The target is a short chain dehydrogenase from Gammaproteobacteria, and the sequence shown may be one domain of the protein.

Target sequence: MPANGRIIVIGSVNGDRVPFPGGSAYAMTKSALLGMVRGLARDFGSRGITVNLVQPGPTNTDMNPADGPMSGLMHGVMAIGRHATADEVAGLVSYLASPDAAIVTGAVHTIDGGFAA

Starting nanobody (VHH): QVQLVESGGGLVQPGGSLRLSCAASGFTVSDYAMAWFRQAPGKEREGVSWLAARGGITTYVDSVKDRFTISRHNANNTVYLQMNMLKPEDTAIYYCAAISGNPIVTPDDLYDYWGQGTQVTVSS

Computed backbone of the complex, before any changes:
Amino acid sequence: MPANGRIIVIGSVNGDRVPFPGGSAYAMTKSALLGMVRGLARDFGSRGITVNLVQPGPTNTDMNPADGPMSGLMHGVMAIGRHATADEVAGLVSYLASPDAAIVTGAVHTIDGGFAA
Amino acid sequence: QVQLVESGGGLVQPGGSLRLSCAASGFTVSDYAMAWFRQAPGKEREGVSWLAARGGITTYVDSVKDRFTISRHNANNTVYLQMNMLKPEDTAIYYCAAISGNPIVTPDDLYDYWGQGTQVTVSS
Repeated sequence: MPANGRIIVIGSVNGDRVPFPGGSAYAMTKSALLGMVRGLARDFGSRGITVNLVQPGPTNTDMNPADGPMSGLMHGVMAIGRHATADEVAGLVSYLASPDAAIVTGAVHTIDGGFAA
Repeated sequence: QVQLVESGGGLVQPGGSLRLSCAASGFTVSDYAMAWFRQAPGKEREGVSWLAARGGITTYVDSVKDRFTISRHNANNTVYLQMNMLKPEDTAIYYCAAISGNPIVTPDDLYDYWGQGTQVTVSS
């Protein structure tokens, strides 16, 4: 087994909240990741491999630009009413990959500006 | 048939830059998490940078942070590794790898596809 002890999965806040119509299939697939990550954490724990789910909300990327057509509606449901930057989400992933996160496993890490709150 | 082909390696002086390319065929790069690994002589293969499927979420091993940038260009189905401020310790064979679905970081033996590797040598 390689010494690399991390599995980090990117999901979506839409696994927890679907505030607009038309998202049921996407929400189902993202919600399934919660159970998967918990199960894999049990399976890999004895090998020192941590398994975590990162759930971003609206994030300023090419697929979901901060000035896109849905931005006002998205910001309206958020506690911090703006898109996250890709670097903000990457910071959480970097922490989870770091030695300091060695006991963090089987957990859901929401980074969504309060979208799902 | 899936194929990953790396290019852009070579000899460069310390402080120099290189851009590695990983051209993919047989799948759409945006549907896969993509990663760069490297293996120096006599050392185990190590992850260098990771790019999530869909979107622009990336992460890096600490030794290359702020010097290396992974990116994806969907129009030519290619992933890049821009390497700046190169050091002798960056000398290695660099491999591109792909895994389908939602992981961004995973142990190296779980990747579905690997390229053949491209040599990067940083020497005066």

The site centers on a largely hydrophobic target strand, R6 to I10, with neighboring loops and the helical stretches around F44 and from A86 to A97. The nanobody's CDR3 runs along the strand, with backbone hydrogen bonds from binder N102 to target I10 and from binder I104 and V105 to target I8. In CDR2, binder I57 and T59 rest against target A86, V89 and V93. Numbering is sequential along each chain and follows no antibody scheme.

All structures and binding effects are computed, and none is measured. Each mutant is built on the best design so far and compared with it, and its swaps carry forward only if it improves on that design.

## Mutant 1: T106->K

Binder T106, in CDR3, lightly contacts target R6 and I7. The T106->K variant is predicted to bind far worse and is dropped. The model cannot place it on the target with confidence, so its contacts are unknown. A long, positive side chain may fit poorly beside target R6, and the threonine hydroxyl may also be missed.

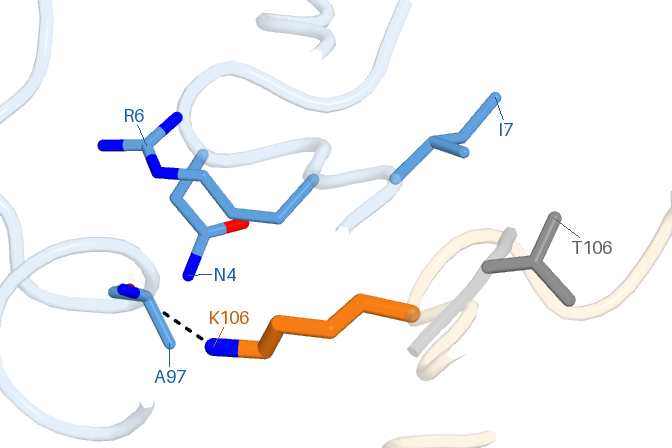
T106->K near target N4, R6, I7 and A97, with the old side chain in gray, the new one in orange and target residues in blue. Throughout, dashed lines are the polar contacts of just the one model drawn; the text counts only contacts that most of the models share.

## Mutant 2: G55->A, V105->Y, T106->V

Binder G55, in CDR2, grazes target T61 and M63. Binder V105 lies against target I8 and pairs with its backbone, while T106 brushes target R6 and I7. Together the swaps are likely to be highly detrimental to binding. Again no reliable pose emerges. Tyrosine may crowd the strand pairing, and valine removes the hydroxyl at 106, but the effects cannot be separated.

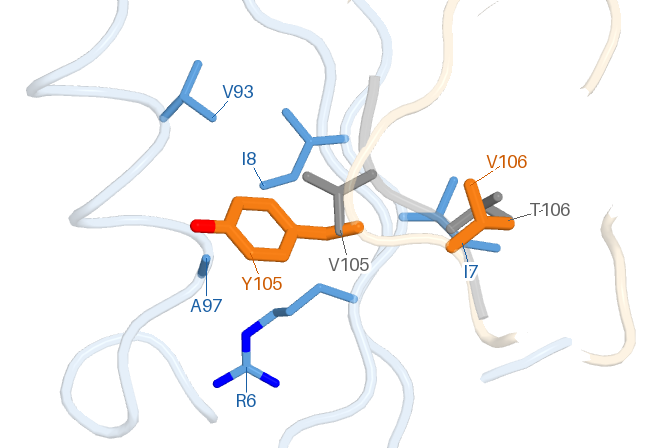
V105->Y and T106->V near target R6, I7, I8, V93 and A97.

## Mutant 3: D109->E

Binder D109, in CDR3, makes no consistent contact with the target. Placed in the best design so far, D109->E leaves predicted binding about where it was. The longer glutamate forms a salt bridge with target R47, and binder V105 gains contact with target R6. An exposed ion pair competes with water, which may explain the lack of benefit.

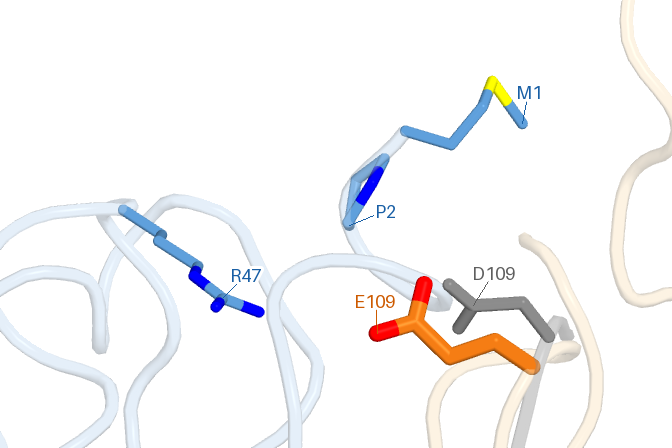
D109->E near target M1, P2 and R47.

## Mutant 4: P103->V

Binder P103, in CDR3, sits loosely against target I8 and V9. The P103->V variant is predicted to bind better and becomes the best design so far. Valine makes the same light contacts, so these do not explain the gain. A plausible cause lies in the backbone: proline restricts it and lacks an amide hydrogen, whereas β-branched valine favors the extended shape needed for strand pairing.

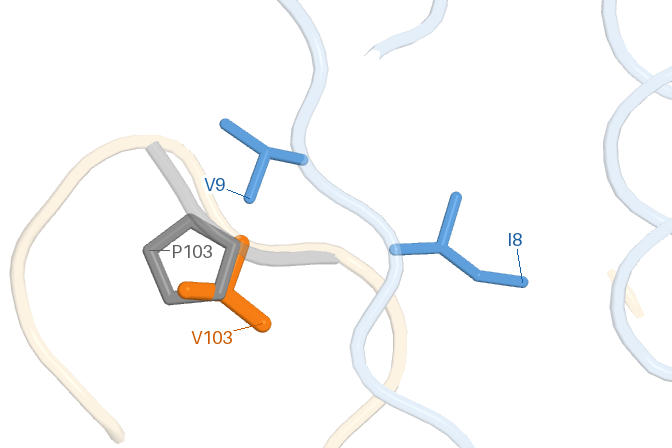
P103->V beside target I8 and V9.

## Mutant 5: T59->N

Binder T59, in CDR2, rests against target V93. T59->N is likely to be highly beneficial for binding, and it joins V103 in the best design so far.

Asparagine only skims target V93, S94 and A97, but the whole pose shifts. Binder I57 now reaches target V93, and binder N102 moves from target L33 onto I10. Binder W50 loses target A3, binder I104 loses its packing against target I8, and binder R54 comes near the similarly charged target K30. The gain probably reflects this reseating more than any contact made by N59.

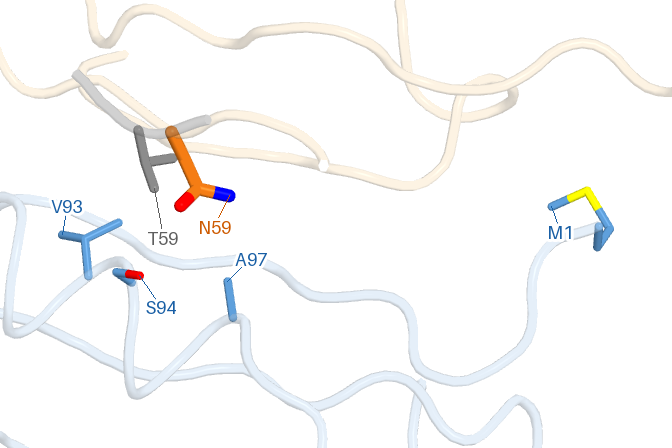
T59->N near target M1, V93, S94 and A97.

## Mutant 6: N102->W

Binder N102 lies against target I10 and hydrogen-bonds to it backbone to backbone. N102->W shifts predicted binding sharply for the worse and is discarded. Tryptophan keeps both interactions, and binder R54 is no longer close to target K30, so the contacts do not account for the loss. The large ring may be hard to accommodate where a compact, polar amide fits.

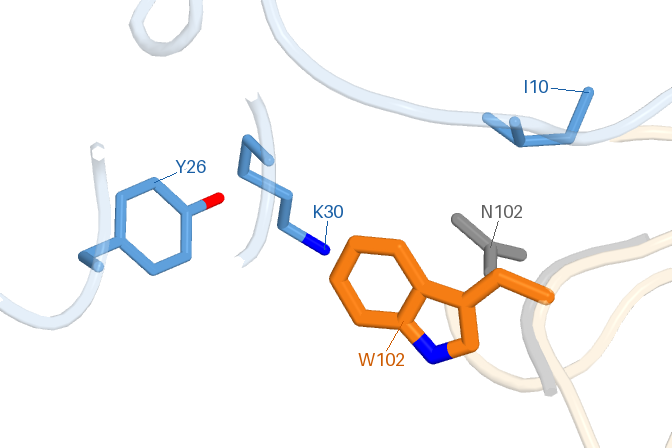
N102->W near target I10, Y26 and K30.

## Mutant 7: D109->E

This swap is now tested in the current pose, where binder D109 already forms a salt bridge with target R47. The variant shows no real gain or loss in predicted binding, and aspartate stays. Glutamate makes the same bridge, suggesting that either acid can reach the flexible arginine.

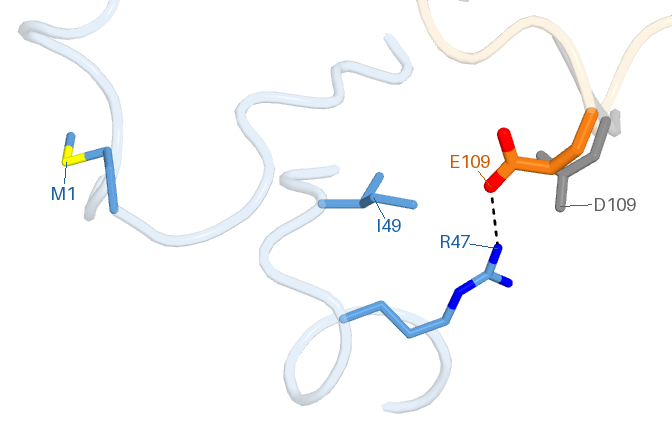
D109->E near target M1, R47 and I49.

## Mutant 8: P107->N

Binder P107, in CDR3, sits against target G5 and I49. Relative to the best design so far, P107->N is likely neutral for binding and is not adopted. Asparagine retains I49, gives up G5 and hydrogen-bonds to the backbone of target R6. The new polar contact may simply offset the lost packing and rigidity of proline.

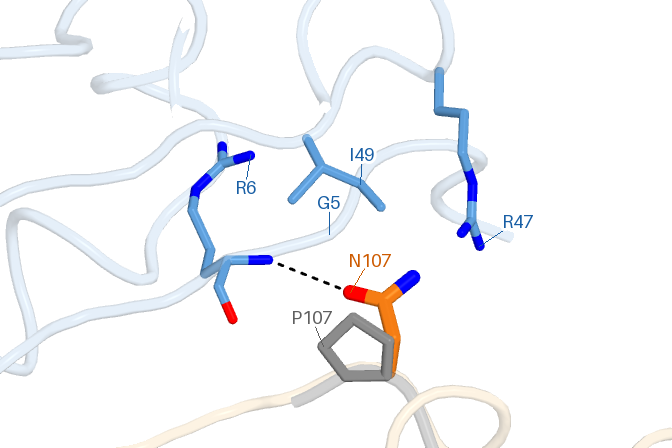
P107->N near target G5, R6, R47 and I49.

## Mutant 9: G56->I, N102->I, I104->V

Binder G56, in CDR2, grazes target A86. Binder N102 pairs with target I10, and binder I104 pairs with target I8 while its side chain meets target V93. The combination moves predicted binding strongly in the unfavorable direction and is dropped.

I56 makes firmer contact with A86, but I102 loses I10 and only brushes I8. V104 keeps its backbone bond yet no longer reaches V93. Weaker anchoring of CDR3 is a likely cause, though no swap is tested alone.

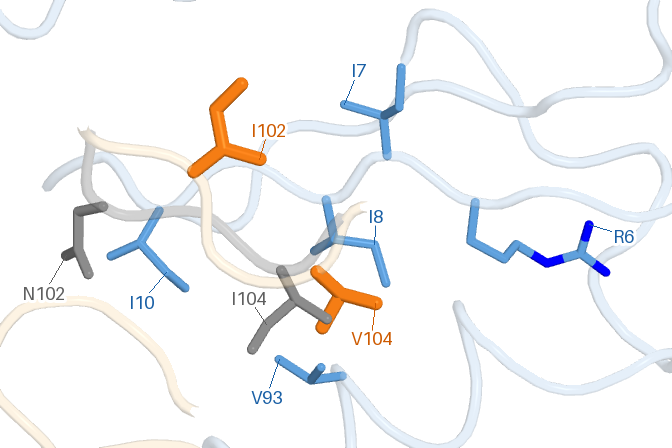
I104->V and N102->I near target R6, I7, I8, I10 and V93.

## Mutant 10: N59->Y, N102->F, D109->Y

Binder N59 skims target V93, S94 and A97, binder N102 pairs with target I10, and binder D109 bridges to target R47. This variant is predicted to bind far worse and is set aside.

Y59 presses more closely on the helix, and F102 keeps its backbone bond but turns to target L33. Y109 loses the salt bridge and only grazes target F44, R47 and I49. Binder W50 and I104 gain contacts, while binder I57, V103 and V105 lose theirs with target V93, V9 and I7, respectively. The aromatic rings may together unsettle the fit along the strand.

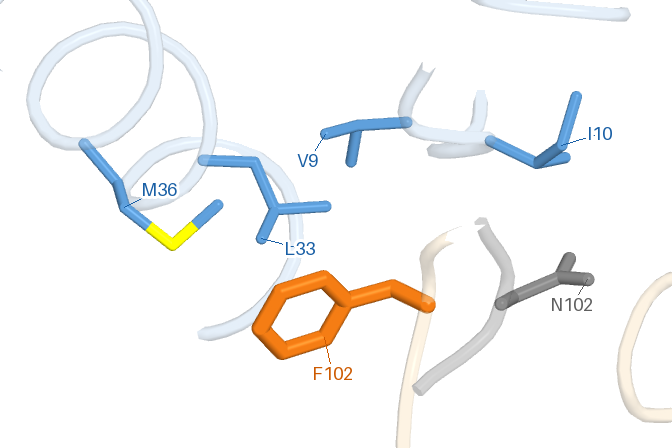
N102->F near target V9, I10, L33 and M36.

## Mutant 11: R54->E, N59->H, P107->N

Binder R54, in CDR2, lies near the positive target K30. Binder N59 lightly contacts target V93, S94 and A97, and binder P107 rests on target G5 and I49. The set is likely beneficial for binding, and all three swaps enter the best design so far.

E54 has no stable partner but removes the like-charge pairing. H59 hydrogen-bonds to S94 and sits against S94 and A97. N107 keeps I49 and bonds to the backbone of target N4 and R6, while binder N102 adds a hydrogen bond to the backbone of target I10. Because P107->N alone was neutral, the gain may come from CDR2 or from the combination.

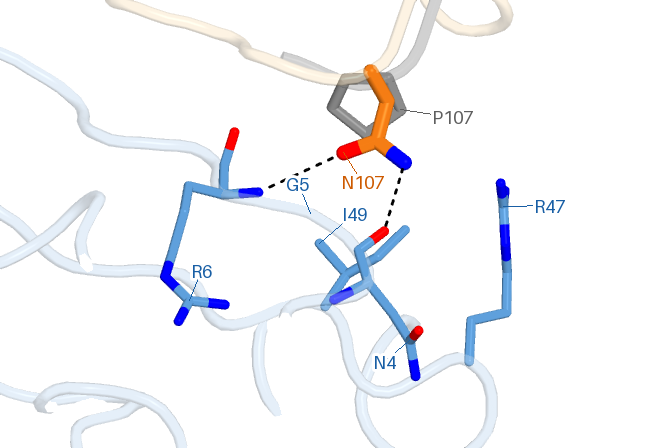
P107->N near target N4, G5, R6, R47 and I49.

## Mutant 12: G56->L, I104->F, V105->P

Binder G56 grazes target A86, binder I104 pairs with target I8 and contacts V93, and binder V105 lies against target I7. These swaps shift predicted binding steeply downward and are not kept.

L56 still only grazes A86, and F104 retains its contacts and adds packing against I8. P105, however, merely brushes target R6 and I7, while binder V103 and N107 lose target V9 and I49. Proline may distort the paired strand, although the other swaps could contribute.

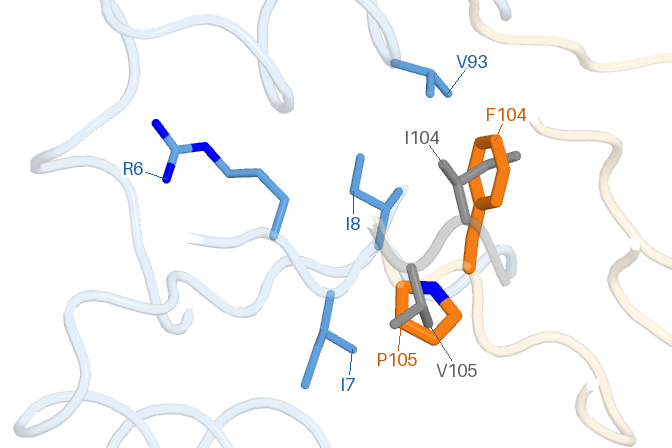
I104->F and V105->P near target R6, I7, I8 and V93.

## Mutant 13: N102->K, I104->L, L110->G

Binder N102 hydrogen-bonds to target I10, binder I104 engages target I8 and V93, and binder L110, in CDR3, covers target I7 and F44. The variant is expected to bind far worse and is dropped.

K102 keeps the backbone pairing, loses the additional hydrogen bond and brings a positive charge near target K30. L104 leans on I8 in place of V93, and G110 leaves I7 and F44. Binder N107 loses target R6 and I49 and, like binder D109, now meets target M1. Both charge repulsion and lost hydrophobic contact are plausible causes.

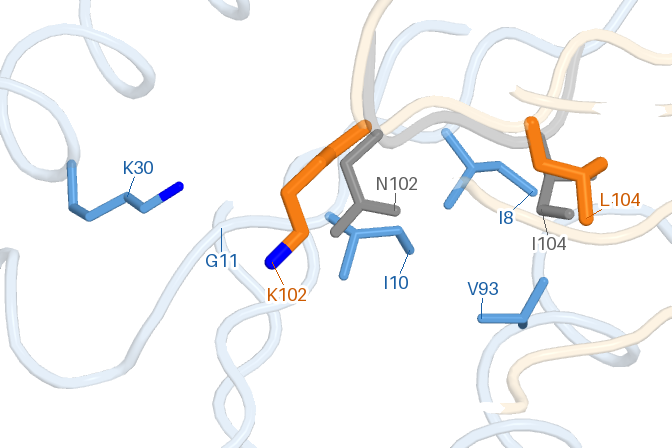
N102->K and I104->L near target I8, I10, G11, K30 and V93.

## Mutant 14: G55->D

Binder G55 lightly contacts target T61 and A86. G55->D is likely neutral for binding, so glycine remains. Aspartate hydrogen-bonds to T61 and sits against target T61 and M63. Binder E54 also gains a salt bridge to target K30, and binder H59 reaches target V93. These additions may be offset by the cost of stripping water from the acid or of replacing a flexible glycine.

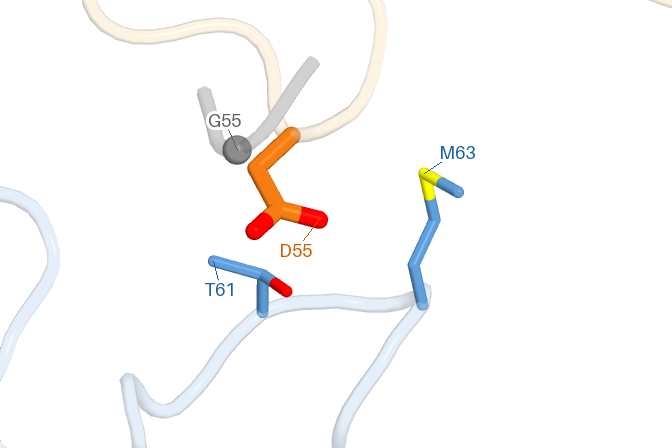
G55->D beside target T61 and M63.

## Mutant 15: V103->I

Binder V103 lies against target V9. V103->I leaves predicted binding essentially unchanged, and valine is retained. Isoleucine keeps V9 and also reaches target I7. Both residues are β-branched, consistent with backbone preference mattering more here than extra surface.

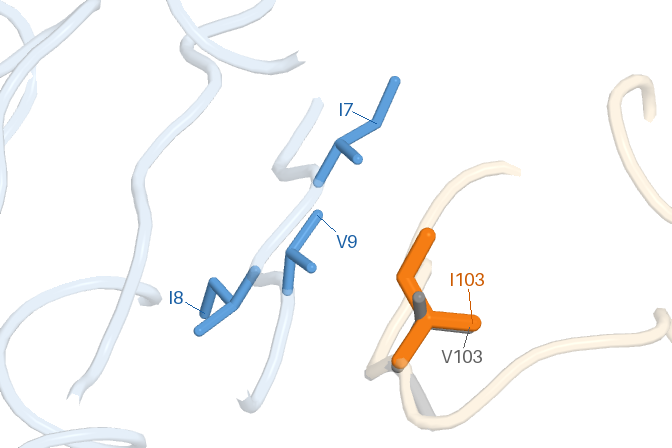
V103->I beside target I7, I8 and V9.

## Mutant 16: T58->I

Binder T58, in CDR2, has only marginal contact with target A90. The T58->I variant brings no clear gain or loss in predicted binding and is not adopted. Isoleucine is equally peripheral, so its added hydrophobicity probably finds little to bury.

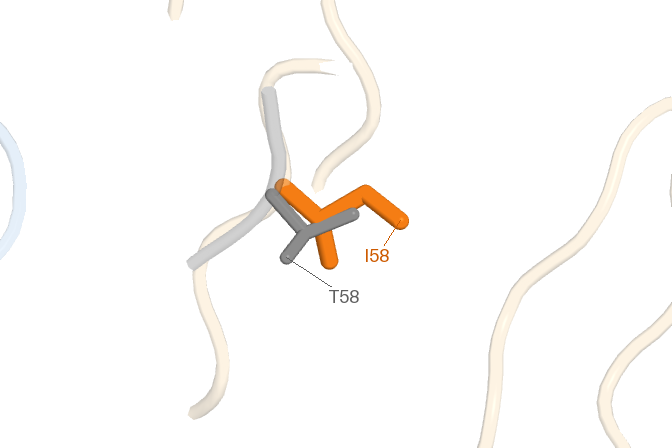
T58->I, with no target residue close enough to be drawn.

## The final design

The best design overall is mutant 11, which differs from the start by R54->E, T59->H, P103->V and P107->N. It is predicted to bind far better than the starting nanobody, and its interface is modelled with confidence.

Final sequence: QVQLVESGGGLVQPGGSLRLSCAASGFTVSDYAMAWFRQAPGKEREGVSWLAAEGGITHYVDSVKDRFTISRHNANNTVYLQMNMLKPEDTAIYYCAAISGNVIVTNDDLYDYWGQGTQVTVSS

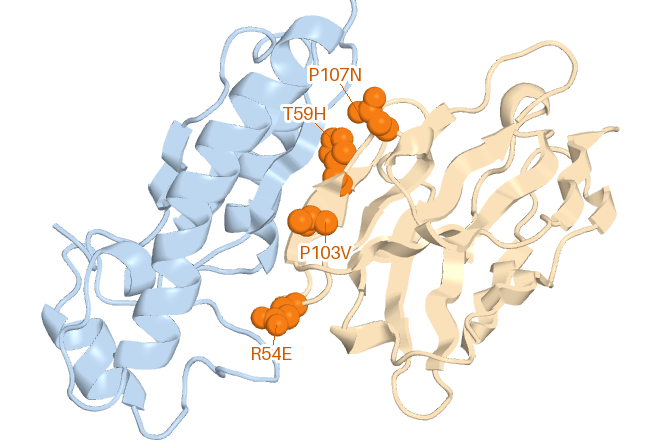
The final complex, with the target in pale blue, the binder in pale orange and the side chains that differ from the start as orange spheres.

## What the target favors

The predictions favor a CDR3 that lies extended along the target strand, with binder N102, I104 and T106 pairing with the backbone of target I10, I8 and R6. Compact polar side chains suit binder 102 and 106, where they add hydrogen bonds to the target backbone. β-Branched hydrophobic residues suit the positions between: valine or isoleucine at 103 against target V9, isoleucine at 104 against target V93, and valine at 105 against target I7. Beyond these, binder 107 accepts proline or asparagine beside target I49, binder 109 accepts either acid opposite target R47, and binder L110 covers target I7 and F44.

In CDR2, the favored designs keep I57 against target V89 and place asparagine or histidine at 59, near target S94 and A97. Glutamate at 54 avoids a like charge near target K30, though its benefit is not isolated.

The predictions argue against tryptophan at binder 102, lysine at 106 and proline at 103. Other replacements at 102, 104, 105 and 110 appear only in combinations that fare badly, so they warrant caution without being individually ruled out. Added contacts at binder 55, 103 or 109 do not by themselves improve predicted binding, and preserving the fit along the strand appears to matter more.